A phenylalanine on a short helix, with two more in neighbouring loops, marks this site on the DUF7710 domain-containing protein from Methylosinus. The binder is a nanobody with three binding loops, CDR1, CDR2 and CDR3. The structures and binding effects described here may be plausible, but all are computed and none is measured.

Target sequence: MVDVWVFNGNSSRFPSAIFVSKDKAMQWASEKGLAGTLTKYPVDIPLYDYAIENGWFKPKSEKHCSSEFIGNFSSASQDHIHIGSEDPSC

Starting nanobody: QVQLVESGGGLVQPGGSLRLSCAASGFKSDDYLAAWFRQAPGKEREGVSWLNTLRRTATYVDSVKDRFTISRHNANNTVYLQMNMLKPEDTAIYYCAARDYFVDNPDEEDFDYWGQGTQVTVSS

Co-folded model of the target and the binder:
């Protein structure tokens, strides 16, 4: 099974990079001084199905089985890395 | 098992400020969608603010925009709602809610985890 690391900049609507190598992703983010999130995704496995297979999500209603919900399912408990530090909080 | 425990409610004069806290524990991931809801007497519970901790994006209903700020302190996994310029209309029980998956169009009533609520009263 091949996994990829997907980078989303903070507040970005779309990913800006996808890497097979976690180390290359981390190096690129460091060299460019980036802030965002790297999230691990399986190749050829829809995220909705992946989350169910791993027990990270269980459908509880008809809405959770709808085309709109499945197509908009964007993340769950996948491995991820926050880059460029977290927002300060009070 | 996920637990959410609110604190920080109380009585405040109009124009005053309060900070609500929601201590979160038991999530499998470091990130989740967090939300604050409120229910005023005789009204339906309504969403106030949402924080996607993975994308670090915050959303607010228009009535609290520019007055309320949602944030998270990652070291203690506590979600905050900073409420400034409080009005009598903000009087309500405030609830922390969360879910551990992300969908681009989240539903207000589609949260799996809820706190007990904390009372906020804005009165002169």

Numbering runs sequentially along each chain, without an antibody scheme. Every mutation is in the binder, and each step is compared with the parent, the best design so far.

At the outset, the binder's CDR3 lays Tyr101 against target Phe57, Phe69, Phe73 and Ala76. In CDR1, Asp31 hydrogen-bonds to target His80 and His82, while CDR2 reaches target Asn8, Ser12 and Thr37.

## Step 1: positions 57 and 105

Thr57 in CDR2 has no lasting target contact, and Asn105 in CDR3 grazes target Glu68 and Asn72. Suppose p.Thr57Ile and p.Asn105Phe are introduced: what happens to binding?

Probably little, so the parent stays. Ile57 finds no steady partner, and Phe105 bonds to target Asn72 through its backbone. Neither greasy side chain appears to gain a surface to cover.

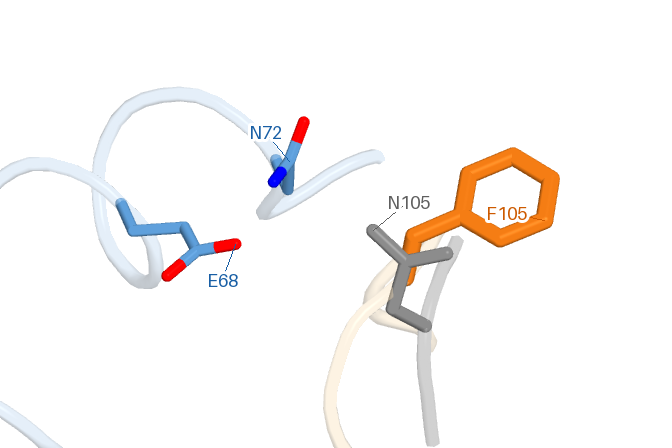
p.Asn105Phe beside target Glu68 and Asn72, with the old side chain gray, the new one orange and target residues blue. Throughout, dashed lines are the polar contacts of just the one model drawn; the text counts only contacts that most of the models share.

## Step 2: positions 103 and 104

In CDR3, Val103 rests against target Phe69, Asn72 and Phe73, and Asp104 shares a backbone hydrogen bond with Asn72. Would p.Val103Trp with p.Asp104Thr give a firmer predicted hold?

No, about as firm as before, and neither is kept. Trp103 reaches target Lys63 and Glu68 but leaves Phe73, while Thr104 bonds to Asn72. Binder Leu54 loses its bond to target Thr37, so gains and losses may cancel.

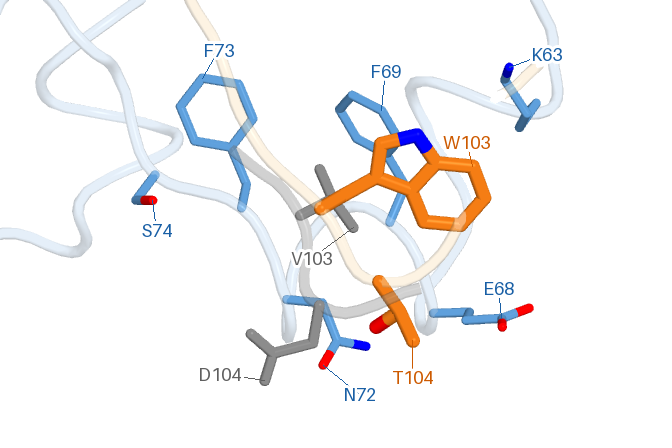
p.Val103Trp and p.Asp104Thr with target Lys63, Glu68, Phe69, Asn72 and Phe73.

## Step 3: positions 29, 102 and 103

Ser29 in CDR1 skims target Ser77 and His80. In CDR3, Phe102 pairs its backbone with target Ser74 and Ser75 and covers Ser75, while Val103 meets Phe69, Asn72 and Phe73. Do p.Ser29Leu, p.Phe102Asp and p.Val103Ile help, hurt or make no difference?

They hurt predicted binding badly. No reliable placement of the binder emerges. Burying a charge where the ring lay could be costly, though no mutation is tested alone.

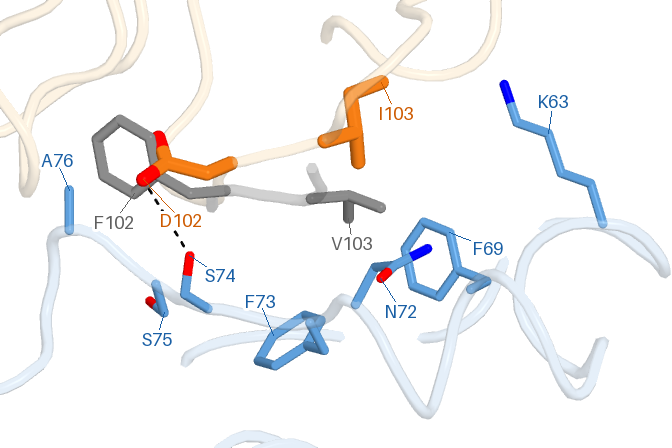
p.Phe102Asp and p.Val103Ile with target Phe69 and Asn72 through Ala76.

## Step 4: positions 53 and 100

Thr53 in CDR2 brushes target His82, and Asp100 in CDR3 brushes target Trp56, Ala76 and Ser77. What follows if p.Thr53Tyr and p.Asp100Gln go in?

Binding probably weakens. Tyr53 engages target His80 and His82, and Gln100 contacts Trp56 and Ser75 through Ser77. But the binder shifts, and its Asp31 loses its bonds to both histidines. The new contacts seem to displace more useful ones.

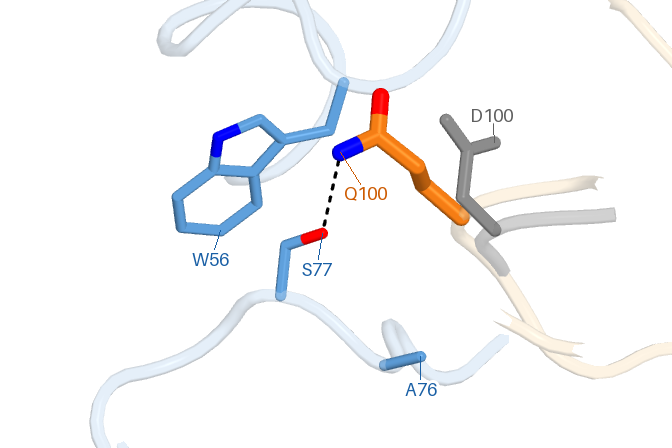
p.Asp100Gln beside target Trp56, Ala76 and Ser77.

## Step 5: positions 57, 103 and 105

Thr57 is unengaged, Val103 lies against target Phe69, Asn72 and Phe73, and Asn105 grazes Glu68 and Asn72. Would the binder be expected to grip more firmly with p.Thr57Ile, p.Val103Thr and p.Asn105Phe?

Yes, far more firmly in the prediction, and this becomes the parent. Ile57 settles against target Ser11, Thr103 retains Phe69 and Asn72, and Phe105 stays peripheral. Binder Ser29, Arg55 and Arg56 gain hydrogen bonds to target Ala76, Asn8 and Ser11, respectively.

Only Thr103 distinguishes this design from step 1, so it makes the difference in this combination. Shaped like valine but more polar, it may suit the border between target Phe69 and Asn72.

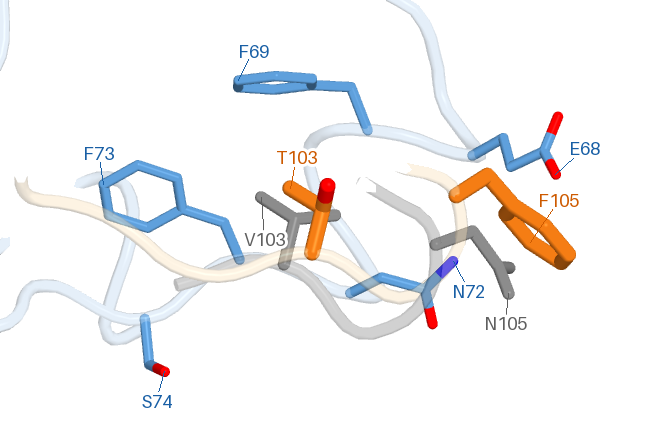
p.Val103Thr and p.Asn105Phe with target Glu68, Phe69, Asn72 and Phe73.

## Step 6: positions 55, 56 and 103

In CDR2, Arg55 hydrogen-bonds to target Asn8, Ser12 and Arg13, and Arg56 to Ser11 and His82. Thr103 touches target Phe69 and Asn72. How do p.Arg55Gly, p.Arg56Gly and p.Thr103Val rate?

As very harmful to predicted binding, with no dependable complex. Glycines remove the bonding side chains and probably loosen CDR2, while valine undoes the useful threonine.

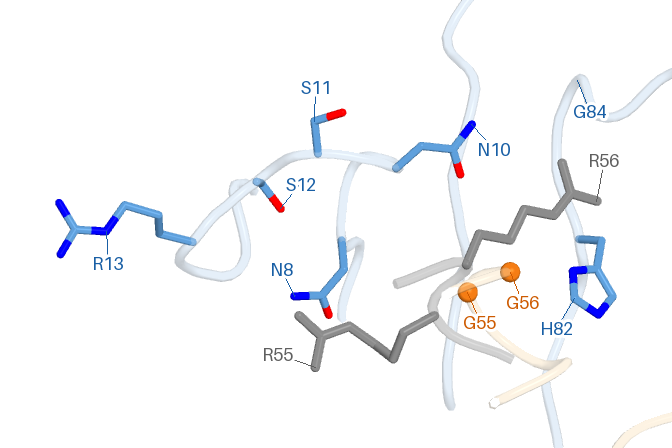
p.Arg55Gly and p.Arg56Gly with target Asn8, Asn10 through Arg13, and His82.

## Step 7: positions 102, 103 and 105

Phe102 bonds to the backbone of target Ser74 and covers Ser75 and Ala76. Thr103 meets target Phe69 and Asn72, and Phe105 skims Glu68 and Asn72. Suppose they change through p.Phe102Trp, p.Thr103Leu and p.Phe105Pro: how does binding respond?

It likely weakens sharply. Trp102 preserves the old contacts, but Leu103 drops target Asn72, Pro105 only grazes Lys63, and CDR2 loses bonds to Asn8, Ser11 and Thr37. A reshaped CDR3 may seat the whole binder less well.

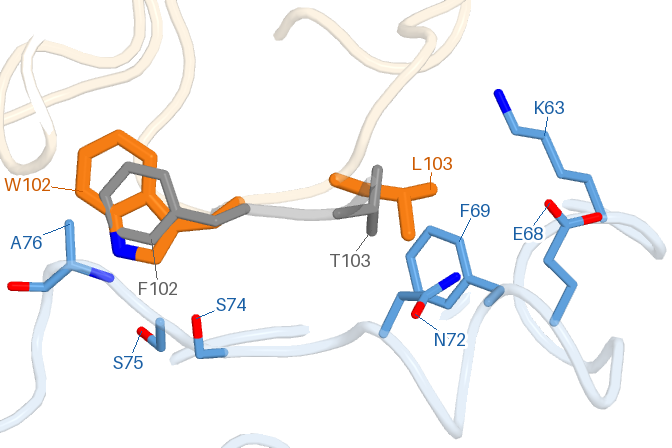
p.Phe102Trp and p.Thr103Leu with target Phe69, Asn72 and Ser74 through Ala76.

## Step 8: positions 32, 104 and 107

Tyr32 in CDR1 brushes target Ala76. In CDR3, Asp104 leans on target Asn72, and Asp107 forms a salt bridge with Lys63. Would p.Tyr32Gly, p.Asp104Asn and p.Asp107Val tighten the modelled hold?

No, it loosens. Gly32 remains marginal and Asn104 adds a bond to target Asn72, but Val107 cannot pair with Lys63. That lost charge pairing may contribute, along with CDR2 slipping from target Ser11.

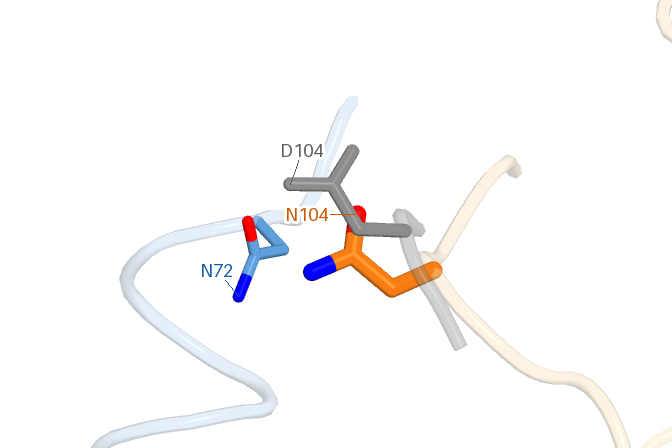
p.Asp104Asn beside target Asn72.

## Step 9: positions 53 and 101

Thr53 lies just within reach of target His82, while Tyr101 nestles among target Phe57, Phe69 and Phe73. Are p.Thr53Gln and p.Tyr101Asp helpful, harmful or neutral?

Severely harmful, by prediction, and the binder finds no convincing position. A small, charged aspartate is a poor partner for aromatic rings, making it the likelier cause, although Gln53 may contribute.

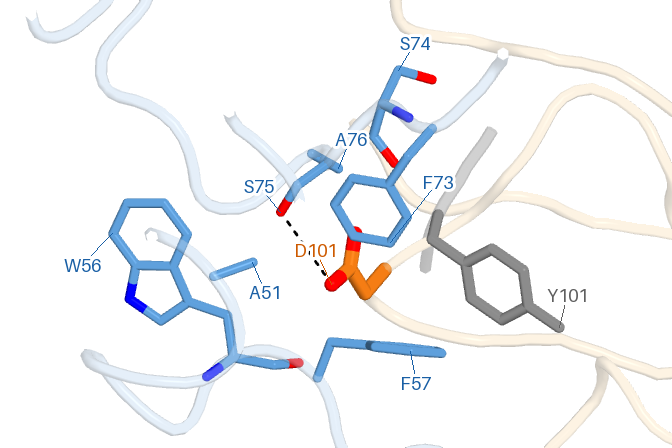
p.Tyr101Asp with target Trp56, Phe57, Phe73 and Ala76.

## Step 10: positions 29, 100 and 102

Ser29 and the backbone of Asp100 both bond to target Ala76, and Phe102 runs along Ser74 through Ala76. What becomes of binding with p.Ser29Gly, p.Asp100Ile and p.Phe102Leu?

It probably falls steeply. Ile100 and Leu102 keep their predecessors' contacts, but Gly29 lets go, and CDR2 loses bonds to target Asn8 and Ser11. The missing serine hydroxyl may matter; preserved backbone bonds do not appear sufficient.

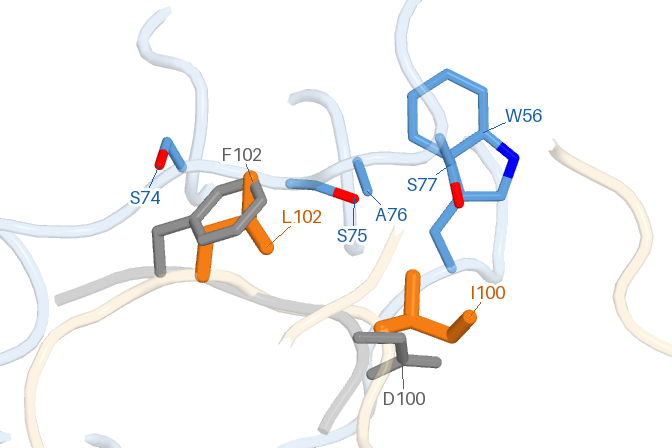
p.Phe102Leu and p.Asp100Ile with target Trp56 and Ser74 through Ser77.

## Step 11: positions 54 and 104

Leu54 in CDR2 rests on target Thr37 and His80, with a backbone bond to Thr37, and Asp104 adjoins target Asn72. Would p.Leu54Asn and p.Asp104Gln make for a firmer predicted hold?

No, a far weaker one, without a trustworthy binding arrangement. Polar asparagine probably covers this strand surface poorly, though its effect cannot be separated from that of Gln104.

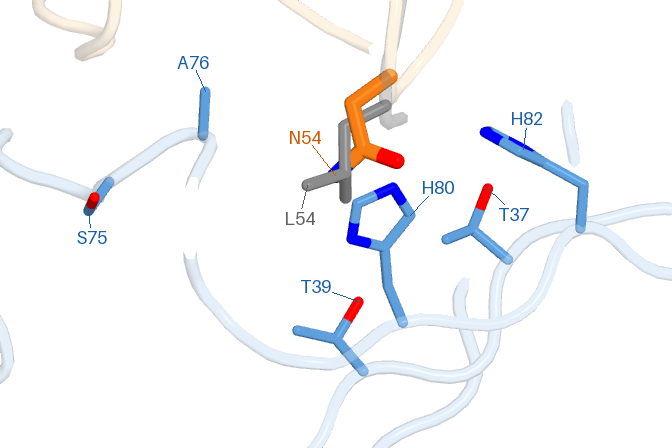
p.Leu54Asn with target Thr37, Thr39, Ala76 and His80.

## Step 12: positions 53, 100 and 103

Thr53 grazes target His82, Asp100 pairs with the backbone of target Ala76, and Thr103 meets Phe69 and Asn72. What is the verdict on p.Thr53Ser, p.Asp100Asn and p.Thr103Trp?

They greatly hurt predicted binding, leaving the binder's position uncertain. Trp103 is tolerated in step 2, so bulk alone is an incomplete explanation. Losing Thr103 and altering the other two positions may each cost something.

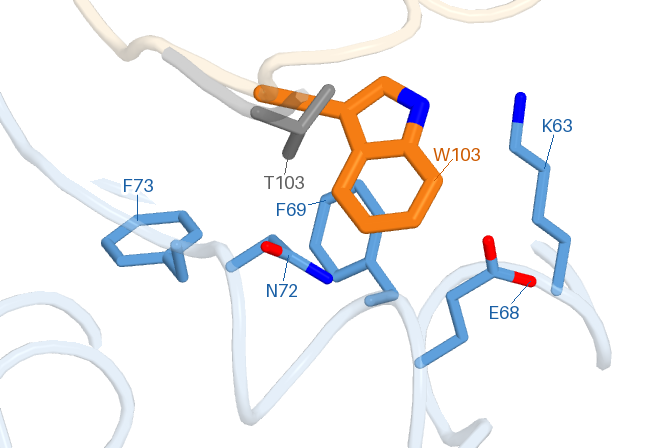
p.Thr103Trp with target Lys63, Glu68, Phe69, Asn72 and Phe73.

## Step 13: positions 29 and 110

Ser29 hydrogen-bonds to the backbone of target Ala76, and Asp110 in CDR3 forms a salt bridge with target Lys63. If p.Ser29Tyr and p.Asp110Ser are introduced, where does binding go?

Most likely a long way down. Tyr29 lies against target Ser77 instead, and Ser110 has no steady partner. Giving up both a close hydrogen bond and a charge pair plausibly accounts for the drop.

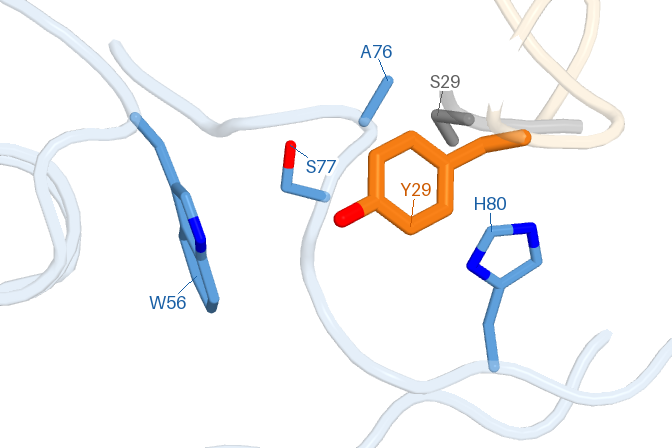
p.Ser29Tyr with target Trp56, Ala76, Ser77 and His80.

## Step 14: positions 32, 54 and 100

Tyr32 skims target Ala76, Leu54 covers target Thr37 and His80, and Asp100 bonds to the Ala76 backbone. Would p.Tyr32Arg, p.Leu54Ile and p.Asp100Ser strengthen the computed grip?

No, they weaken it greatly. Arg32 and Ser100 contact the target much as before, while Ile54 trades side-chain contact with target Thr37 for Ala76. Binder Ser29 loses its bond and CDR2 leaves target Ser11, suggesting poorer seating of both loops.

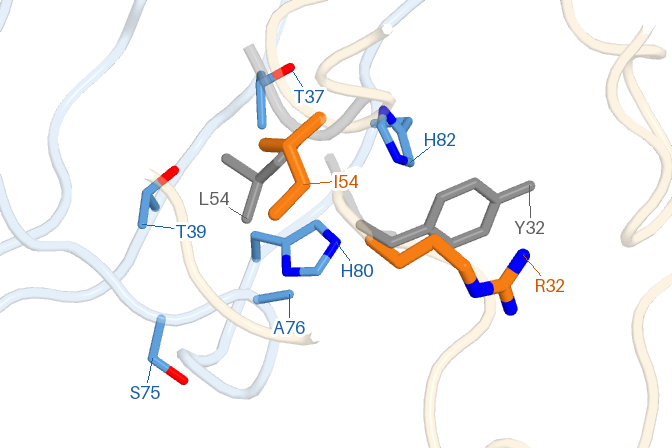
p.Leu54Ile and p.Tyr32Arg with target Thr37, Thr39, Ala76 and His80.

## Step 15: positions 54 and 105

Leu54 sits against target Thr37 and His80, and Phe105 only brushes target Glu68 and Asn72. Do p.Leu54Phe and p.Phe105Ala help, hurt or leave things level?

They help predicted binding, and both pass into the new parent. Phe54 keeps the backbone bond and spreads across target Thr37, Thr39, Ala76, Gln78 and His80, while Ala105 makes no lasting contact. The broad ring is the likely source of the gain, which comes despite CDR2 losing bonds to target Asn8 and Ser11.

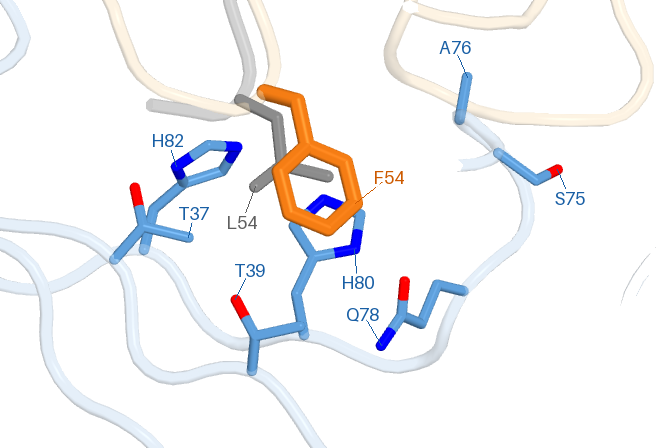
p.Leu54Phe with target Thr37, Thr39, Ala76, Gln78 and His80.

## Step 16: positions 55, 105 and 106

Arg55 touches target Asn8 and bonds to the Ser12 backbone, while Ala105 and Pro106 in CDR3 have no steady partners. Suppose p.Arg55His, p.Ala105Phe and p.Pro106Leu are added: what happens?

Binding likely improves, and this design becomes the parent. His55 stays against target Asn8 and pairs its backbone with Ser11, which binder Arg56 and Ile57 also regain. Phe105 now lies against target Lys63, Glu68 and Phe69. Leu106 has no steady contact, but removing proline may free the loop to place that ring.

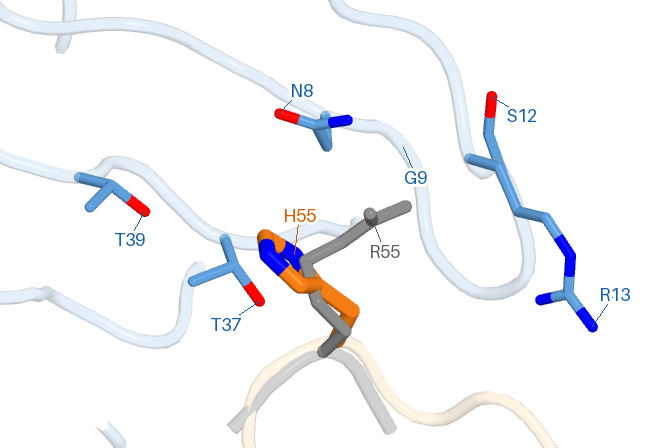
p.Arg55His with target Asn8, Gly9, Ser12 and Arg13.

## Step 17: positions 56, 102 and 105

Arg56 touches target Asn10, Ser11 and His82 and forms a salt bridge with Glu86. Phe102 follows target Ser74 through Ala76, and Phe105 covers Lys63, Glu68 and Phe69. Would p.Arg56Lys, p.Phe102Trp and p.Phe105Trp be expected to hold more firmly?

No, far less firmly in the model. Both tryptophans retain the old contacts, but Lys56 disengages and binder Phe54 loses part of its footing. Charge alone may not replace arginine's broad, flat bonding group.

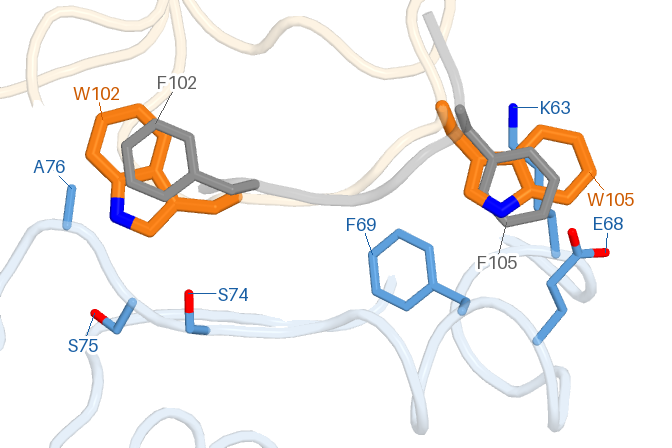
p.Phe102Trp and p.Phe105Trp with target Lys63, Glu68, Phe69 and Ser74 through Ala76.

## Step 18: positions 56, 101 and 110

Arg56 pairs with target Glu86 and Asp110 with target Lys63, while Tyr101 sits among target Phe57, Phe69 and Phe73. How should p.Arg56Gln, p.Tyr101Phe and p.Asp110Gly be rated?

As a heavy loss in predicted binding. Phe101 keeps the aromatic contacts, but Gln56 only grazes target Asn10, Gly110 only His64, and CDR2 withdraws from Ser11. The lost salt bridges seem likelier causes than the missing hydroxyl.

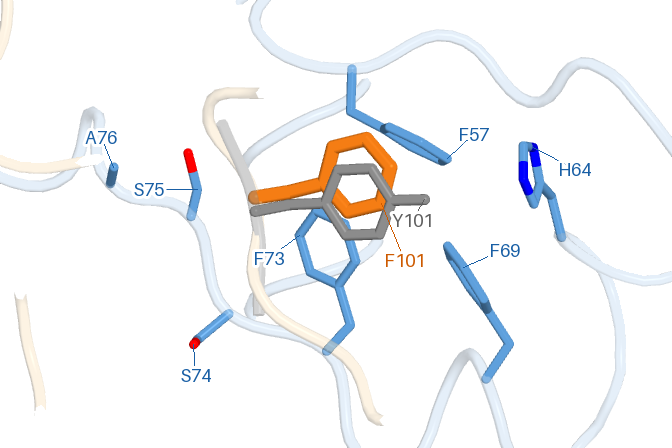
p.Tyr101Phe with target Phe57, His64, Phe69 and Phe73.

## Step 19: positions 53, 57 and 102

Thr53 brushes target His82, Ile57 rests on target Ser11 and Arg13, and Phe102 lies along Ser74 through Ala76. What would p.Thr53Tyr, p.Ile57Trp and p.Phe102Ser do to binding?

Probably weaken it greatly. Trp57 leaves target Ser11, and Ser102 keeps backbone pairing but uncovers Ala76. Tyr53 presses against target His82, and binder Asp31 loses its bond there, as in step 4. The tyrosine may be crowding it out.

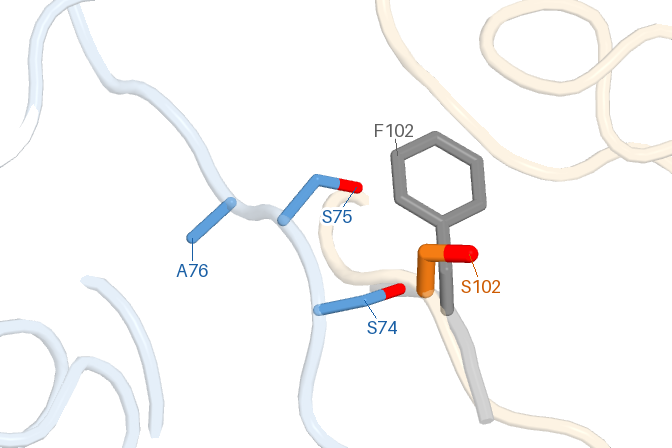
p.Phe102Ser beside target Ser74, Ser75 and Ala76.

## What the target wants

The best design comes from step 16, with predicted binding far better than at the start and a confidently modelled interface. It carries p.Leu54Phe, p.Arg55His, p.Thr57Ile, p.Val103Thr, p.Asn105Phe and p.Pro106Leu.

Final sequence: QVQLVESGGGLVQPGGSLRLSCAASGFKSDDYLAAWFRQAPGKEREGVSWLNTFHRIATYVDSVKDRFTISRHNANNTVYLQMNMLKPEDTAIYYCAARDYFTDFLDEEDFDYWGQGTQVTVSS

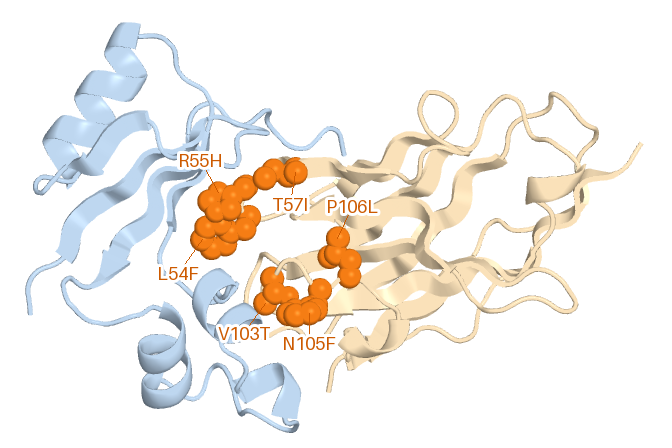
The whole final complex, with the target pale blue, the binder pale orange and side chains that differ from the start as orange spheres.

In CDR3, the predictions favor aromatic Tyr101 among the target's phenylalanines, with compact Thr103 and the ring of Phe105 beside target Phe69. Asp100 and Phe102 pair backbones with target Ala76 and Ser74, and acidic Glu109 and Asp110 meet target Lys63.

In CDR2, they favor a broad ring at position 54 over target Thr37 and His80, His55 and Ile57 along the target's Ser11 loop, and arginine at 56 for target Glu86. In CDR1, small, polar Ser29 suits target Ala76, and Asp31 suits target His80 and His82.

The predictions disfavor aspartate in place of the rings at binder positions 101 and 102, asparagine at 54, bulk at 53 and loss of the acid at 110. Every design replacing Ser29, Arg56, Asp100 or Phe102 also fares worse, though always with other mutations present, so these are cautions about combinations and do not establish any single residue's role.